The target is bacterial D,D-heptose 1,7-bisphosphate phosphatase.

Target sequence: MTTTSNKAVFFDRDGTLNVDIDYLHRPEDFIWIEGAKEAIKYVNDKGYLAILVTNQSGVARGYYPEDDVINVYNWMNEELSKIGAHLDALFYCPHHPTGKVLQYAKECTCRKPAAGMVDEACAKFHIDRSKSFLIGDGDRDMECARRAGITGIHYQTGNLLECIKDFC

Starting minibinder sequence: DSEEEEDVQLPDGGFGLTLTITIKKLKSGKKRVSAIISLNPPKGASRSSRSSRSRRALRRHLRRFRRRVARLRRRARQ

Predicted structure:
């Protein structure tokens, strides 16, 4: 019998971990939000899985390939490793119903505010929703948290570490 | 369906805190309890303070809120 019932922090990327510059897809354009790396380390140290859940409609719009999303994630983990931190998983939605690239131009259950990415992560990692939360800067993140039945933290500004310490 | 919202101003000109609980009755007859926490910076945040009093008040409110959410979730599963 598995005894693991994990707790997780689901992070939005753009506007929460990094300064939002619309369709960010290159590491050289990535600017960490103040305290973001330290917040992830704090989450690691407190025994939470740190899981990234991000809409990436630029893929559907033809602005960049899925590989760019993965490359930024891998670069983020390289940067985090310098302070002994890490993200445990990436979940992203490359879809948009009016996207230019046909294979991604669709309605889906993963694009926030839909809860599909969180639901998938919870199933994969055996996550206890009652001990977990999602932190994001947008109304879509909060509605996603509502639909997923997890606590939503509406991050707006300030040092992210100082914000997250109050919830862990 | 119901929603309750509580707004708290933390002391010493600190952050505002909005605590929201939504209870939605599902078609199965079960209830889904959702919780949203917003930590709102004070207007003109250049002087925002993380005073010991403000942080202690925040933690007190969060403990109470988390207990209420947990209780509601237990009832929703019964």
């Amino acid at each position: 019998m598995t005894t693991t019932s994990n707790k997780a922090v689901f992070f939005d990327r753009d506007g929460t971990l990094n300064v939002d510059i619309d369709y960010l897809h290159r590491p050289e354009d990535f600017i960490w939000i103040e305290g973001a790396k330290e917040a992830i380390k704090y989450v690691n140290d407190k025994g939470y899985l740190a899981i990234l859940v991000t809409n990436q409609s630029g893929v559907a719009r033809g602005y960049y390939p899925e590989d760019d999303v993965i490359n930024v994630y891998n670069w983020m983990n390289e940067e985090l490793s310098k302070i002994g931190a890490h993200l445990d998983a990436l979940f992203y939605c490359p879809h948009h119903p009016t996207g230019k690239v046909l294979q991604y131009a669709k309605e889906c259950t993963c694009r926030k505010p839909a809860a599909g990415m969180v639901d998938e992560a919870c199933a994969k990692f055996h996550i206890d929703r009652s001990k977990s939360f999602l932190i994001g800067d947008g109304d879509r993140d909060m509605e996603c948290a509502r639909r997923a039945g997890i606590t939503g933290i509406h991050y707006q500004t300030g040092n992210l570490l100082e914000c997250i310490k109050d919830f862990c | 369906d119901s929603e309750e919202e509580e707004d708290v101003q933390l002391p010493d000109g600190g952050f505002g805190l909005t605590l929201t609980i939504t209870i939605k009755k599902l078609k199965s007859g079960k209830k889904r309890v959702s919780a949203i926490i917003s930590l709102n910076p004070p207007k003109g945040a250049s002087r925002s303070s993380r005073s010991s009093r403000s942080r202690r008040a925040l933690r007190r409110h969060l403990r109470r809120f988390r207990r209420r959410v947990a209780r509601l979730r237990r009832r929703a599963r019964q």

All structures and effects on binding described here are computed predictions, and none has been measured.

The first step puts phenylalanine in place of Thr22 and aspartate in place of Lys24, both on the binder's second strand. According to the prediction, this variant binds far better than the starting design, which has no reliable placement on the target. Phe22 now rests against the target's Arg146, and Asp24 forms a salt bridge with the same residue. An aromatic face and a negative charge both suit arginine, though their contributions cannot be separated here. The variant becomes the working design.

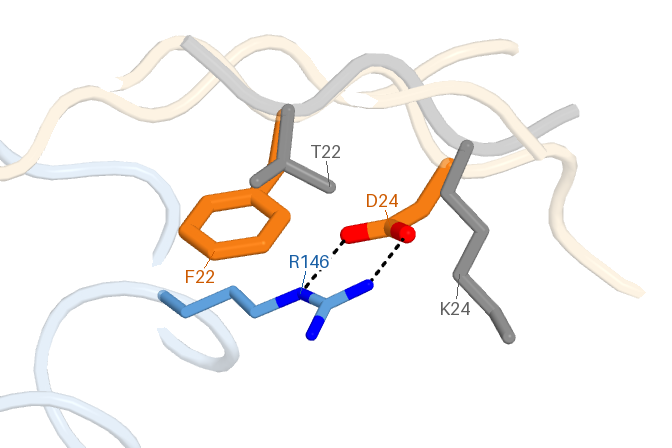
Phenylalanine in place of Thr22 and aspartate in place of Lys24, with old side chains in gray, new ones in orange and the target's Arg146 in blue. These views use one predicted model apiece and draw its polar contacts as dashes; some don't hold up in repeat predictions, and the text doesn't count them.

Next come lysine in place of Asp24 and, in a loop, glutamine in place of Pro41. Predicted binding is severely impaired. In the working design, Asp24 pairs with the target's Arg146 and Pro41 lies against its Gln156 and Thr157, whereas the variant cannot be placed with confidence. Lysine may repel the arginine, but losing the proline could also matter.

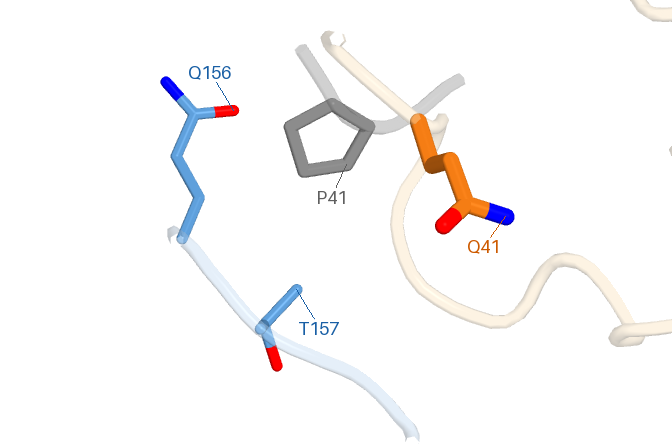
Glutamine in place of Pro41, with the target's Gln156 and Thr157.

With lysine in place of Asp24 again, now alongside phenylalanine in place of Ile36 on the third strand, the design likely ranks far below the working design as a binder. No dependable complex emerges. The shared loss of Asp24 points to its salt bridge, although a bulky ring may also fit poorly where Ile36 meets the target's Met142.

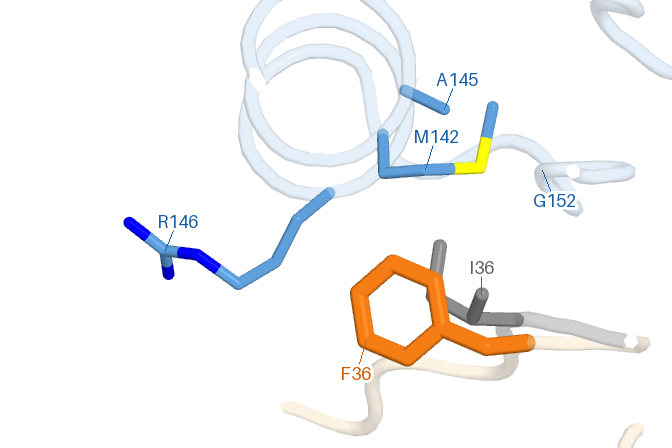
Phenylalanine in place of Ile36, with the target's Met142, Ala145, Arg146 and Gly152.

Tryptophan in place of Phe22, as a single edit, sends predicted binding sharply down. The larger ring still lies against the target's Arg146, and the binder's Ser34 even gains a hydrogen bond to that residue's backbone. The contacts do not explain the loss, but an aromatic ring is evidently not sufficient in itself.

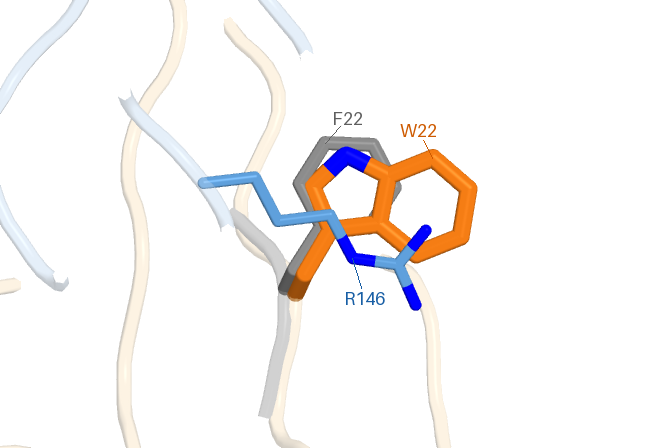
Tryptophan in place of Phe22, with the target's Arg146.

The following step puts glutamine in place of Ser34 and tyrosine in place of Ile36, both on the third strand. The variant is predicted to bind far worse than the working design. Ser34 ordinarily sits against the target's Arg146 and Gly149, and Ile36 against its Met142, but the variant finds no convincing position. Both replacements are larger, so crowding is a plausible cause.

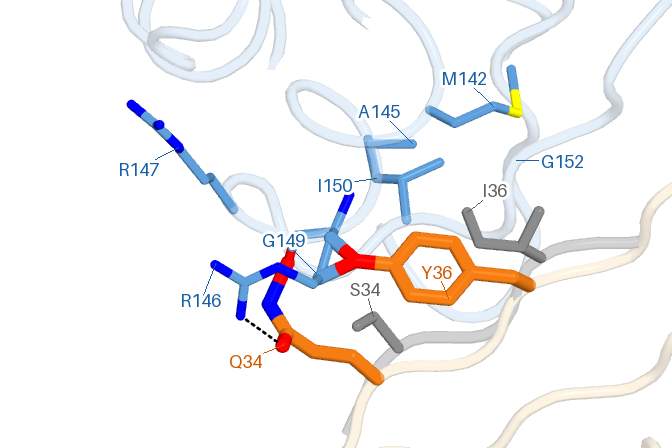
Glutamine in place of Ser34 and tyrosine in place of Ile36, with target residues including Met142, Arg146 and Gly149.

Under aspartate in place of Phe22 and valine in place of Pro41, modelled binding is greatly weakened. The binder's placement again becomes uncertain. Aspartate could in principle pair with the target's Arg146, but it lacks the broad face of phenylalanine, while valine may alter the loop that meets the target's Gln156 and Thr157. Either edit could be responsible.

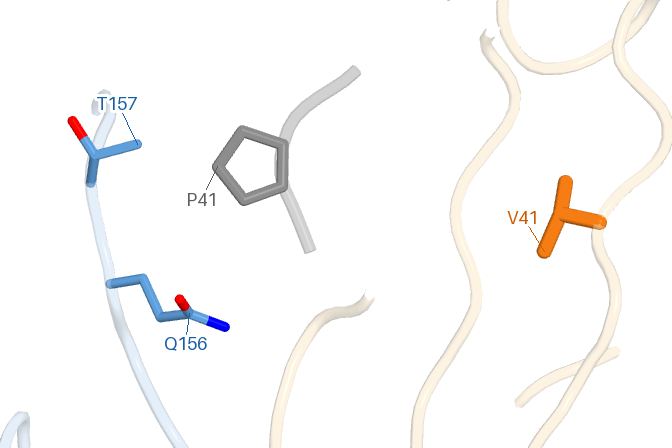
Valine in place of Pro41, with the variant laid onto the working design's pose beside the target's Gln156 and Thr157.

With arginine in place of Leu39 on the third strand and lysine in place of Arg66 on the helix, the binder likely falls far below the working design. Position 39 keeps its backbone hydrogen bond to the target's Gln156, but its side chain shifts from the target's Phe167 to Cys163. Position 66 only grazes the target in either form. The binder's Pro41 also loses contact with the target's Thr157, and its Arg50 loses a salt bridge to the target's Asp166. Putting a charge at a hydrophobic contact may unsettle this region.

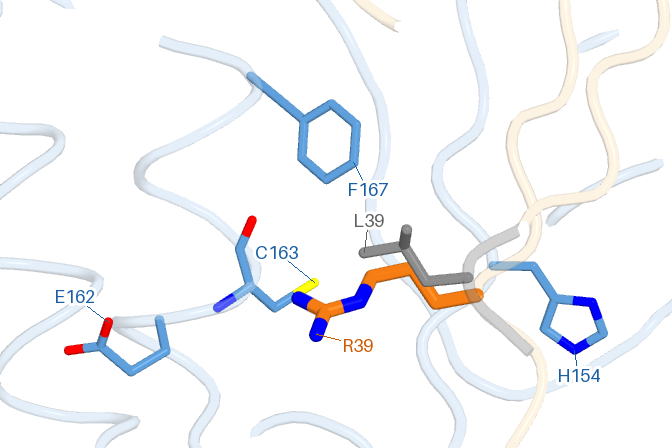
Arginine in place of Leu39, with the target's His154, Glu162, Cys163 and Phe167.

Two helix edits, alanine in place of Leu62 and glutamate in place of Arg73, bring predicted binding steeply down. Leu62 touches the target's Asp166 and Phe167, while alanine reaches only the latter. Glutamate loses the hydrogen bond from Arg73 to the backbone of the target's Gly149 and merely brushes its Ser130. Other helix residues gain contacts, but the binder's Ile37 parts from the target's Ile153, and its Arg55 no longer pairs with the target's Asp166. The helix seems to settle differently, and the working design stays unchanged.

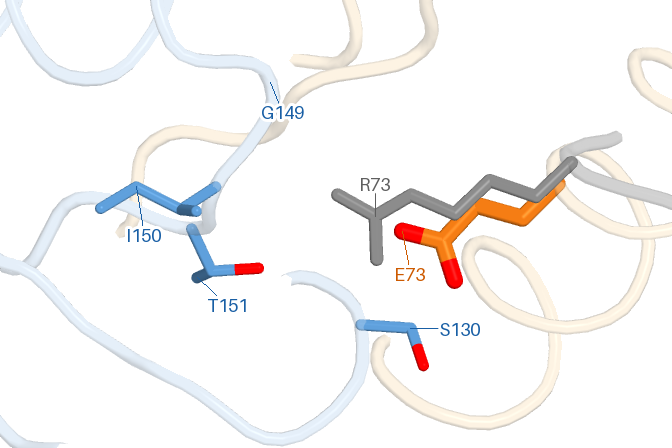
Glutamate in place of Arg73, with the target's Ser130, Gly149, Ile150 and Thr151.

Aspartate in place of Ser34 gives a variant that, according to the prediction, binds worse than the working design. The binder adopts a different pose. Whereas serine lies against the target's Arg146 and Gly149, aspartate forms a salt bridge with the target's Lys37, close to the like charge of its Glu79. The move suggests that the original site accommodates aspartate poorly, despite the arginine there.

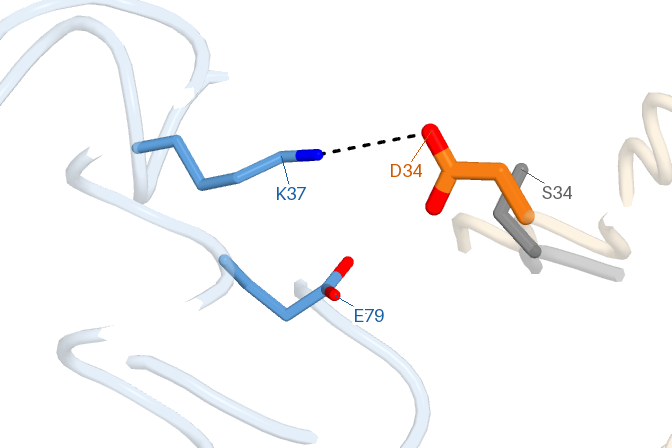
Aspartate in place of Ser34, with the old binder laid onto the new pose beside the target's Lys37 and Glu79.

Another step combines lysine in place of Leu39 with leucine in place of Arg55 on the helix. Computed binding is heavily impaired. Lys39 forms a salt bridge with the target's Asp166 but gives up the contacts with its Gln156 and Phe167, and the binder's Asn40 also loses its hydrogen bond to Gln156. Leu55 makes no lasting contact, where arginine paired with the target's Glu162 and Asp166. The new charge pair apparently cannot repay these losses.

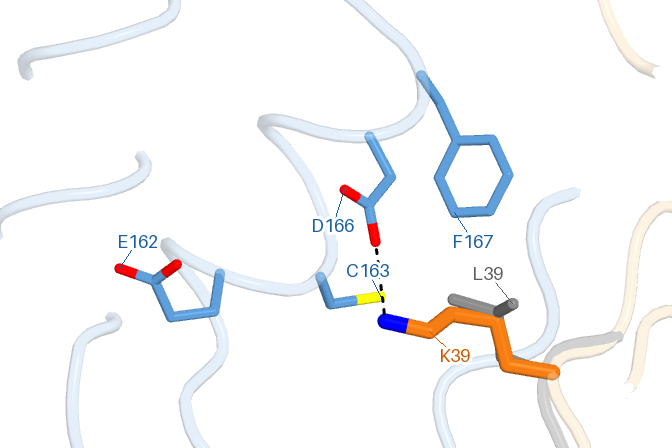
Lysine in place of Leu39, with the target's Glu162, Cys163, Asp166 and Phe167.

With glutamine in place of Arg32 on the third strand, the variant likely ranks above the working design as a binder. Glutamine keeps the hydrogen bonds to the backbone of the target's Arg146 and Arg147 and the contact with its Gly149, but no longer presses against Arg147. The gain plausibly comes from retaining a hydrogen bond donor while removing a positive charge beside these arginines. The edit is carried forward.

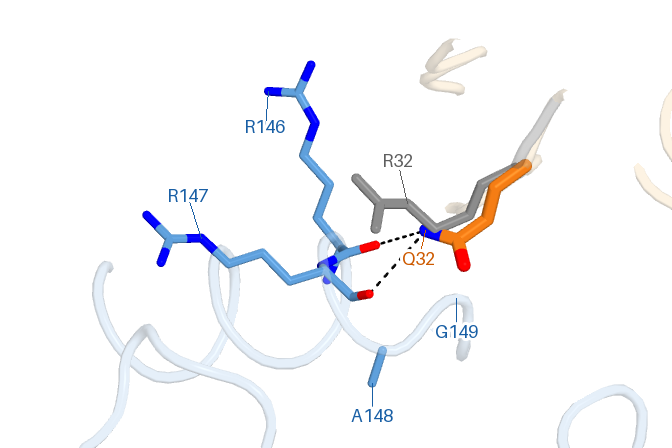
Glutamine in place of Arg32, with the target's Arg146, Arg147, Ala148 and Gly149.

Threonine in place of Ser38 and methionine in place of Leu39, neighbours on the third strand, leave predicted binding about level with the new working design. Thr38 meets the target's His154 more fully than serine does. Met39 preserves the contacts with the target's Gln156 and Phe167 and adds a backbone hydrogen bond with His154, while the binder's Ile36 reaches the target's Gly152. Hydrophobic methionine appears to stand in for leucine, but the added contacts bring no clear benefit, and neither edit is kept.

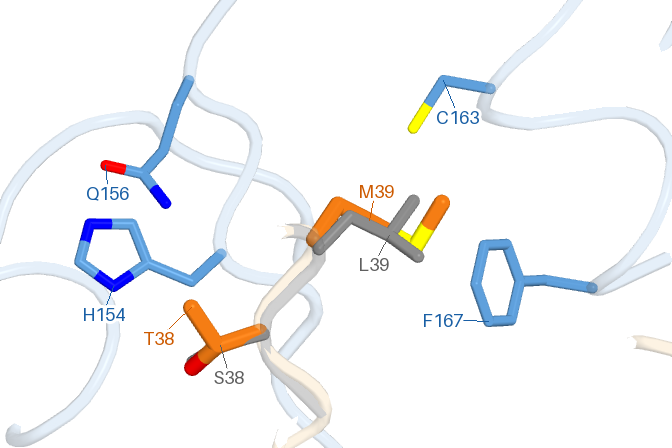
Threonine in place of Ser38 and methionine in place of Leu39, with the target's His154, Gln156, Cys163 and Phe167.

The next variant has arginine in place of Glu5 on the first strand and serine in place of Arg47 in a loop. It is predicted to bind better than the working design. Neither position touches the target consistently before or after, so the contacts offer no explanation. Both edits enter the working design.

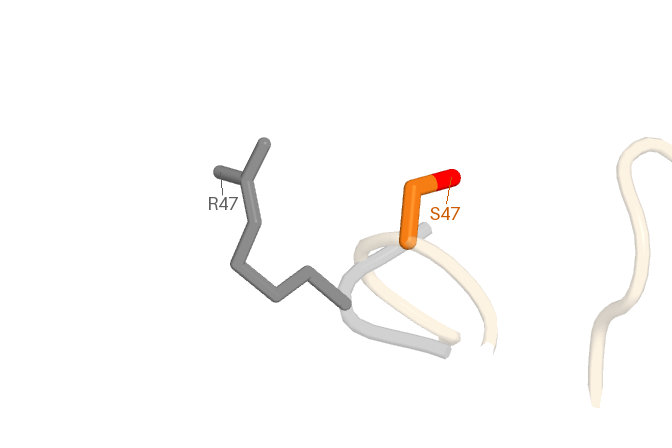
Serine in place of Arg47, with the old binder laid onto the new pose and no target residue near enough to draw.

Under tyrosine in place of Phe22 and serine in place of Leu39, binding is expected to be much weaker. Tyr22 still lies against the target's Arg146. Ser39 loses the contact with the target's Phe167 and the backbone hydrogen bond to its Gln156, only skimming His154 and Gln156, although the binder's Ser38 gains a hydrogen bond to the latter. Lost hydrophobic packing is a reasonable explanation, but tyrosine may contribute.

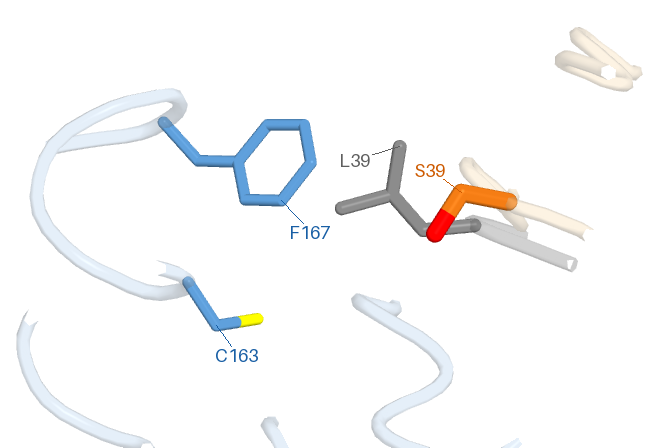
Serine in place of Leu39, with the target's Cys163 and Phe167.

Lysine in place of Ser34 takes predicted binding far below that of the working design. The serine's fit against the target's Arg146 and Gly149 gives way to a complex with no trustworthy arrangement. Charge repulsion may play a part, but since the aspartate and glutamine variants also fare poorly, limited room is the more general inference. The edit is discarded.

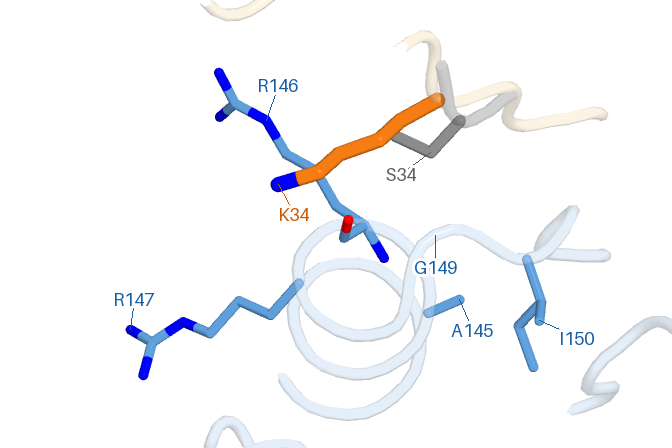
Lysine in place of Ser34, with the target's Ala145, Arg146, Arg147, Gly149 and Ile150.

The best design overall carries Arg5, Phe22, Asp24, Gln32 and Ser47. It has a confidently modelled interface and is predicted to bind far better than the starting design.

Final sequence: DSEEREDVQLPDGGFGLTLTIFIDKLKSGKKQVSAIISLNPPKGASSSSRSSRSRRALRRHLRRFRRRVARLRRRARQ

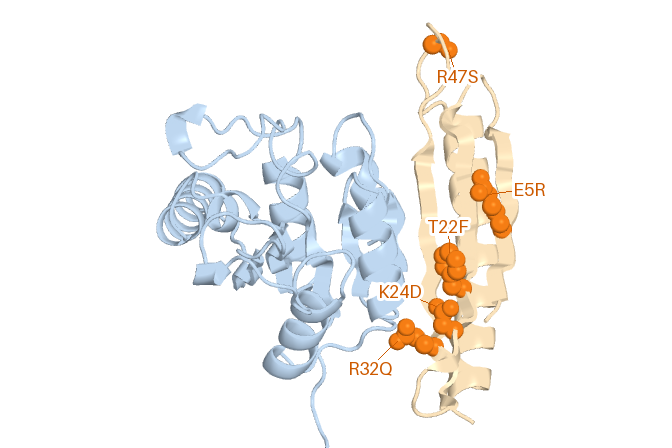
The whole final complex, with the target in pale blue, the binder in pale orange and side chains that differ from the start as orange spheres.

The predictions favor a binder that surrounds the target's Arg146 with phenylalanine at position 22, a negative charge at 24, a neutral hydrogen bond donor at 32 and a small serine at 34. The binder's third strand pairs with the backbone of the target's Gly152 and His154 through Ala35 and Ile37, while Ile36 covers the target's Met142, and Asn40 and Pro41 meet its Gln156. The target's Phe167 is best served by hydrophobic side chains at binder positions 37, 39 and 62, with leucine or methionine at 39. The binder's Arg50 and Arg55 complement the target's acidic patch around Asp166, and its Arg66 and Arg73 donate hydrogen bonds to the target's backbone.

The predictions disfavor tryptophan at binder position 22 and either charge at 34. On the weaker evidence of paired edits, they also argue against lysine at 24, aromatic rings at 36, charged or small polar residues at 39, and the loss of Pro41 or of the helix side chains that face the target.